User: The target is the TonB C-terminal domain-containing protein from Sphingomonas.

Target sequence: MMALALQAAAVAPDVGPPRDWSALAPLPFTTQPDYPASLSSFVEDEVKAGHCVPPKRVDGLSQVDISLAVLIVPGGSVKRIVPQAIDCPTVEQYSAGLILKMSRDNIKASPATDTWYRTSMTFTWGK

Starting binder sequence: QELSFEELEKLFIEFIEEVLKSNGIEIESEEDKKEIYKILRKLFADLIKDEEDPEEFVIQFLSQFSR

Reply: Every structure and effect discussed here is a prediction, and none rests on measured binding.

User: The binder's terminal Arg67 has no steady target contact. Does tryptophan in its place raise, lower or preserve binding?

Reply: Preserves it, as predicted. The ring rests against the target's Asp14 and Arg80, but contact from a probably mobile chain end seems to add little. The starting design remains the reference.

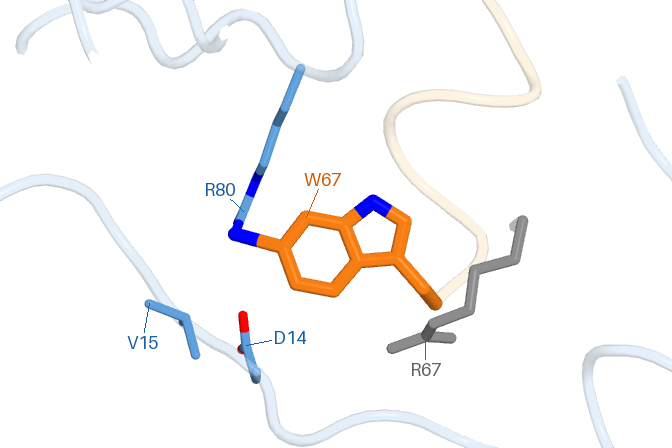
Tryptophan in place of Arg67 near the target's Asp14 and Arg80, with the old side chain gray, the new one orange and target residues blue. Dashes in these pictures mark polar contacts in a single prediction; the text counts only contacts that most of the models share.

User: Would glycine in place of that same unengaged Arg67 disrupt binding?

Reply: No, predicted binding looks undisturbed. Glycine makes no lasting contact either, which suggests the arginine is dispensable. The reference stays.

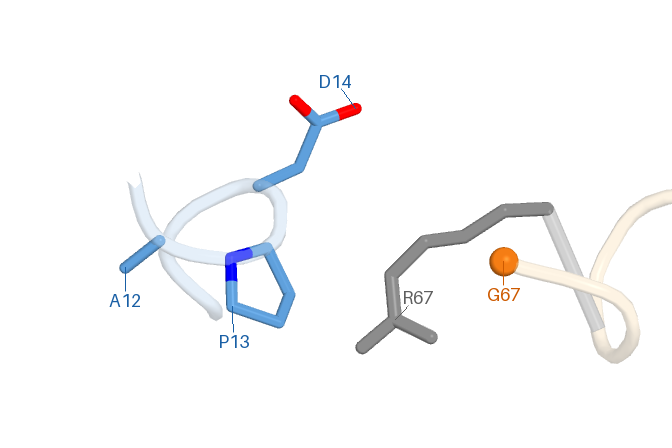
Glycine in place of Arg67, with the target's Ala12, Pro13 and Asp14.

User: Take lysine in place of Asn23, in the binder's first helix, with glutamine in place of Arg67. Neither original holds a target contact. Would the pair tighten or loosen the grip?

Reply: Tighten it, in the model, and this mutant becomes the reference. Lys23 forms a salt bridge with the target's Glu92 and Gln67 grazes Ala12 and Arg80, while binder Glu51 loses its bridge to target Lys101. The new charge pair is a plausible cause, though neither replacement is tested alone.

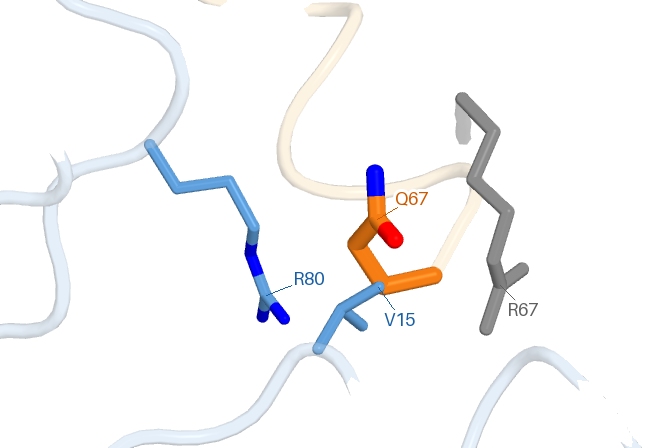
Glutamine in place of Arg67, with the target's Val15 and Arg80.

User: Next come leucine in place of Phe15, leucine in place of Lys23, glutamate in place of Asp53 and glutamate in place of Gln64. On the target, Phe15 brushes Gln93, Lys23 pairs with Glu92, Asp53 grazes Arg104, and Gln64 lies against Ile81, hydrogen bonding to its backbone. What is your best estimate of the effect on binding?

Reply: It weakens greatly, by this estimate, so the reference stands. The mutant cannot be placed reliably on the target. Leucine cannot keep the Glu92 salt bridge, and glutamate lacks the amide that can donate a hydrogen bond to Ile81. Either could matter, but the blame cannot be divided among these replacements.

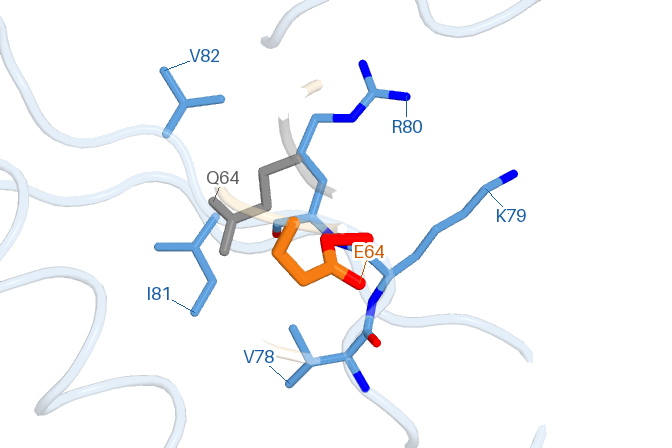
Glutamate in place of Gln64, with the target's Lys79, Arg80 and Ile81.

User: Leu43, in the binder's second helix, sits against the target's Phe42 and Tyr94. With methionine in its place, how does the binder compare with the reference?

Reply: It is predicted to bind better and becomes the reference. Met43 keeps both aromatic neighbors and also reaches the target's Thr90, and the binder's Glu51 regains its bridge to Lys101. A slender, flexible, nonpolar chain probably fits this space better than branched leucine.

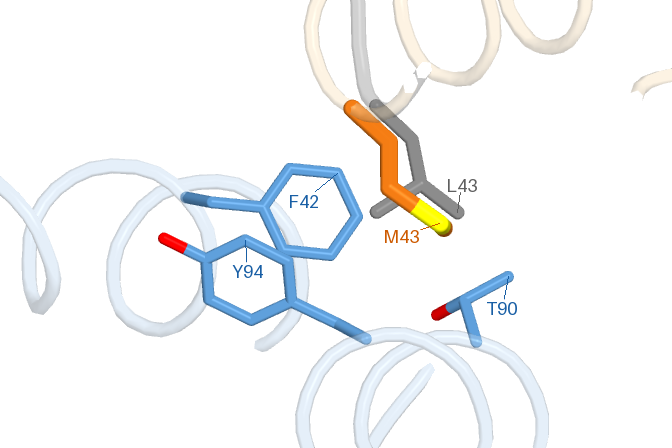
Methionine in place of Leu43, with the target's Phe42, Thr90 and Tyr94.

User: Consider isoleucine in place of Leu3 and phenylalanine in place of Leu47. Leu3 has no steady partner, while Leu47 covers the target's Tyr94, Gly97 and Leu98 and hydrogen bonds through its backbone to Lys101. Is binding raised, lowered or preserved?

Reply: Preserved, by prediction, and neither is kept. Ile3 stays unengaged and Phe47 reproduces leucine's contacts. The patch apparently accepts a larger hydrophobic group without rewarding it.

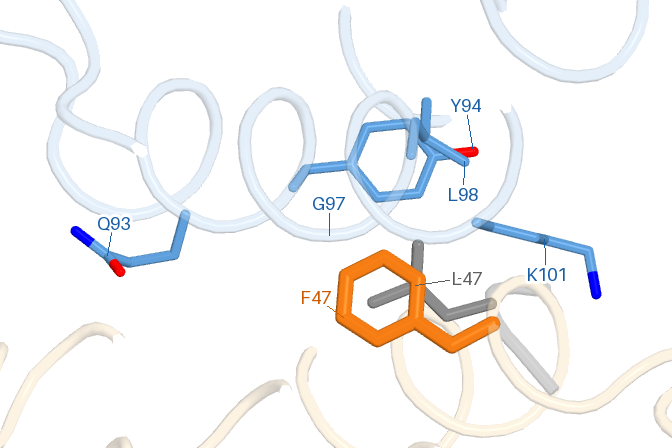
Phenylalanine in place of Leu47, with the target's Tyr94, Gly97, Leu98 and Lys101.

User: Would valine in place of Ile39, with asparagine in place of Phe65, disrupt binding? Ile39 meets the target's Phe42 and Glu46, and Phe65 only skims Ile81.

Reply: No, the pair enhances predicted binding, and both carry forward. Val39 keeps the same partners, and Asn65 lightly contacts the target's Ile81 and Gln93. Shedding a poorly engaged aromatic ring might help, but the contacts do not clearly explain the gain.

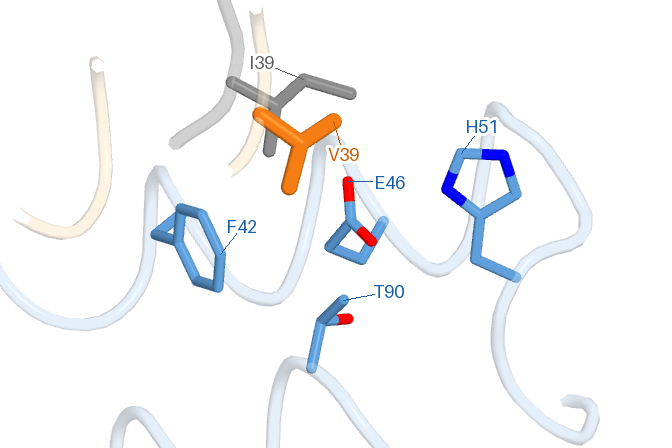
Valine in place of Ile39, with the target's Phe42, Glu46 and Thr90.

User: The binder's Met43 now nestles among the target's Phe42, Thr90, Gln93 and Tyr94. Would tyrosine in its place tighten or loosen the grip?

Reply: Loosen it sharply, by prediction, so methionine stays. No dependable bound arrangement emerges. A space that takes leucine and prefers methionine is probably too confined for a rigid ring tipped with a hydroxyl.

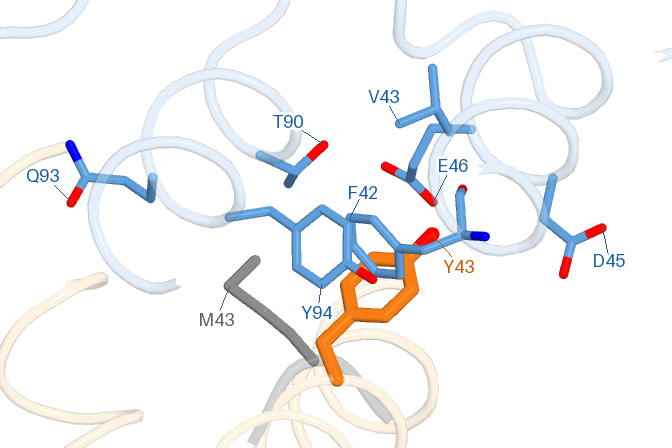
Tyrosine in place of Met43, with the target's Phe42, Thr90, Gln93 and Tyr94.

User: The binder's Lys42 lightly touches the target's Phe42 and Asp45. By your best estimate, does glutamate in its place strengthen, weaken or preserve binding?

Reply: Preserves it, by this estimate, and lysine is retained. Glu42 has no steady contact, while binder Asp46 now leans on target Tyr94 and hydrogen bonds to it. That may offset the loss, or the charge at this edge may simply matter little.

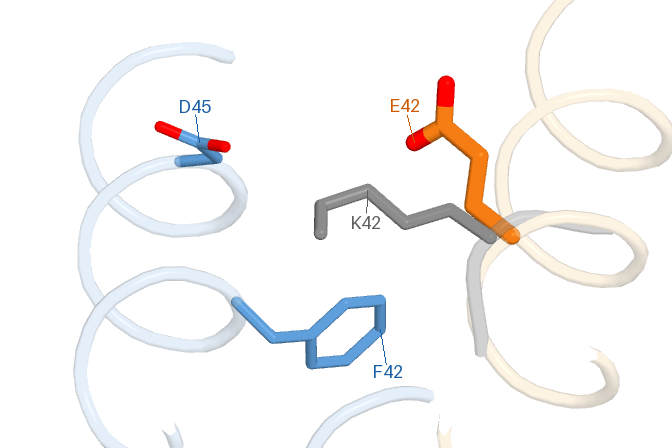
Glutamate in place of Lys42, with the target's Phe42 and Asp45.

User: Ile59, in the binder's third helix, makes no lasting target contact. How does tyrosine in its place compare with the reference?

Reply: It is expected to bind comparably and is not adopted. Tyr59 finds no partner either, so it probably lies outside the interface. The binder's neighboring Gln60 slips off the target's Leu100 at no evident cost.

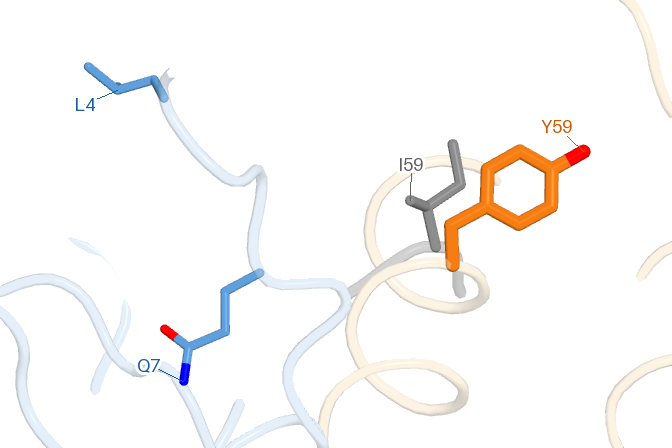
Tyrosine in place of Ile59, with the target's Leu4 and Gln7.

User: Ile16, in the binder's first helix, rests on the target's Gln93. Does asparagine in its place raise, lower or preserve binding?

Reply: Raises it, in the prediction, giving a new reference. Asn16 hydrogen bonds to Gln93, and binder Leu20 gains contact with target Thr90, although Glu51 again loses its bridge to Lys101. The glutamine's polar tip likely prefers another amide to a hydrocarbon neighbor.

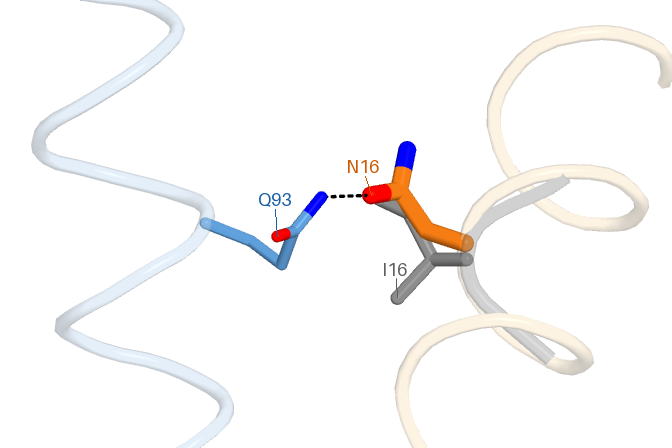
Asparagine in place of Ile16, with the target's Gln93.

User: Now take valine in place of Ile25, asparagine in place of Gln60, and alanine in place of both Ser63 and Gln64. On the target, Ile25 contacts Pro89, Gln60 contacts Leu100, Ser63 has no steady partner, and Gln64 lies against Arg80 and Ile81, bonding to the latter's backbone. Would these disrupt binding?

Reply: No, they enhance modelled binding, and this mutant becomes the reference. Val25 and Asn60 keep their partners, and Ala63 grazes the target's Lys79. Ala64 still meets Arg80 and now hydrogen bonds to Ile81 backbone to backbone.

Elsewhere, binder Asp46 engages target Tyr94 and the Glu51 bridge to Lys101 returns, while binder Lys49 loses its backbone bond to Lys101 and Phe57 leaves target Gly97. Smaller side chains may let the third helix settle closer to the target's strand, but no single replacement can be credited.

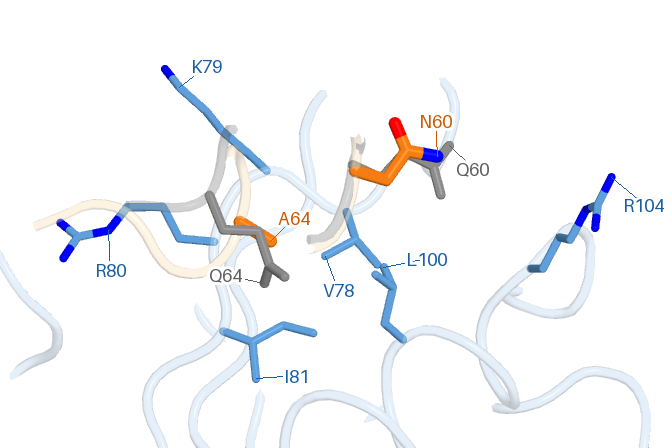
Alanine in place of Gln64 and asparagine in place of Gln60, with the target's Arg80, Ile81 and Leu100.

User: Would arginine in place of Tyr37, with tyrosine in place of Phe61, tighten or loosen the grip? Tyr37 is unengaged, and Phe61 covers the target's Gly97 and Leu100.

Reply: Neither, likely, according to the model, so the reference holds. Arg37 finds no partner. Tyr61 keeps the ring's contacts and hydrogen bonds to the side chain and backbone of target Gln93. Those bonds may only repay the cost of taking the hydroxyl out of water.

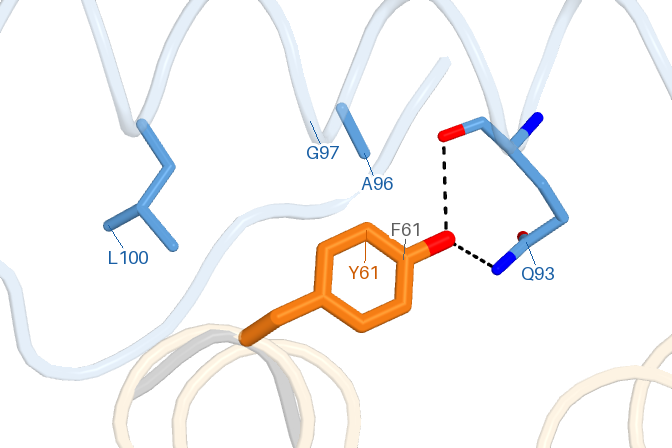
Tyrosine in place of Phe61, with the target's Gln93, Gly97 and Leu100.

User: The binder's loop residue Lys49 now just brushes the target's Lys101. What do you estimate for leucine in its place?

Reply: Binding is preserved, by this estimate, and the replacement is dropped. Leucine makes the same glancing contact, suggesting this side chain contributes little.

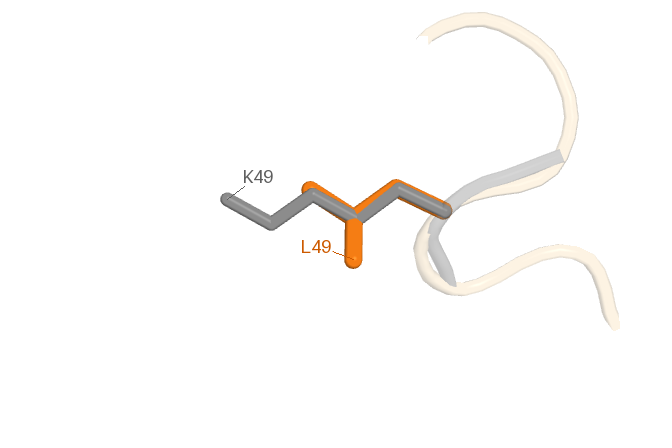
Leucine in place of Lys49, with no target residue near enough to be drawn.

User: With glutamate in place of that Lys49 and arginine in place of Asn60, which lies against the target's Leu100, how does the binder compare with the reference?

Reply: It is predicted to bind comparably, and neither is kept. Glu49 bonds through its backbone to target Lys101, and binder Glu35 gains a hydrogen bond to target His51. Arg60 still meets Leu100 but brings positive charge near the target's Arg104, so gains and repulsion may cancel.

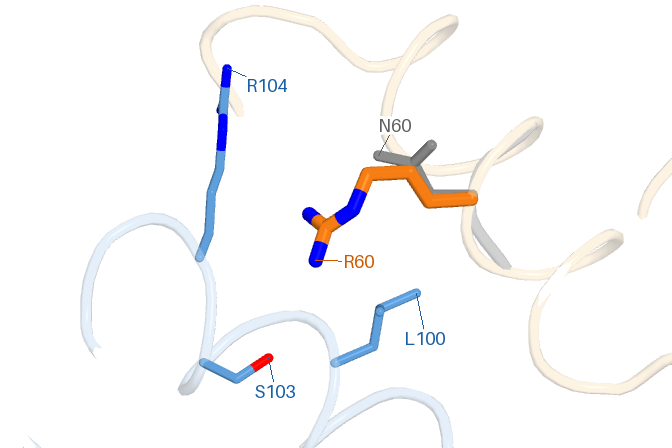
Arginine in place of Asn60, with the target's Leu100, Ser103 and Arg104.

User: Glu51 forms salt bridges with the target's Lys101 and Arg104, and Glu56 with Arg104. Does histidine in place of Glu51, with aspartate in place of Glu56, raise, lower or preserve binding?

Reply: Preserves it, as computed, leaving the reference unchanged. His51 rests against both basic residues without salt bridges, while Asp56 keeps the bridge to Arg104. Binder Glu35 bonds to the target's His51, Lys49 regains its backbone bond to Lys101, and Phe57 shifts from Lys101 to Gly97. The remaining acid and these adjustments may make up for the lost charge.

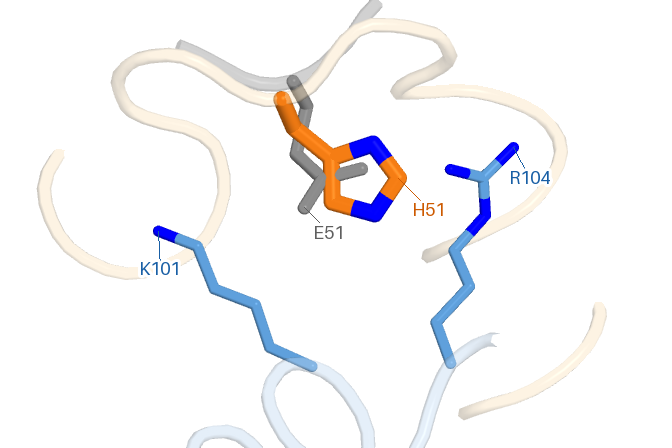
Histidine in place of Glu51, with the target's Lys101 and Arg104.

User: Which design is best overall?

Reply: The mutant that introduces Val25, Asn60, Ala63 and Ala64, which also inherits Asn16, Lys23, Val39, Met43, Asn65 and Gln67. It is predicted to bind far better than the starting design, with a confidently modelled interface.

Its sequence: QELSFEELEKLFIEFNEEVLKSKGVEIESEEDKKEIYKVLRKMFADLIKDEEDPEEFVINFLAANSQ

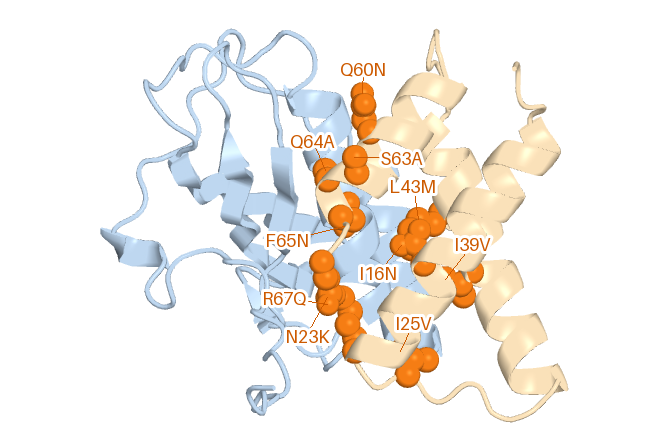
The whole final complex, with the target pale blue, the binder pale orange and side chains that differ from the start as orange spheres.

User: What does this target want from a binder?

Reply: The predictions favor nonpolar coverage of the target helix running from Pro89 to Lys101, and of nearby Phe42. Binder Leu20 and Val25 cover Pro89, Val39 and Met43 meet Phe42, Leu47 lies across Tyr94 and Gly97, and Phe57 and Phe61 cover Leu100. Position 43 does best with flexible methionine, whereas 47 appears to accept phenylalanine and 61 tyrosine.

Around this core, they favor an amide at binder position 16 for the target's Gln93. With less certainty, since the evidence comes from combined replacements, they favor lysine at 23 for Glu92, small residues at 63 and 64 beside the strand bearing Ile81, and an acid at 56 for Arg104.

Avoid tyrosine at 43, and the combination that puts leucine at 15 and 23 and glutamate at 53 and 64. Bulk added at 59 or 67 brings no predicted gain, and extra contacts alone do not guarantee one.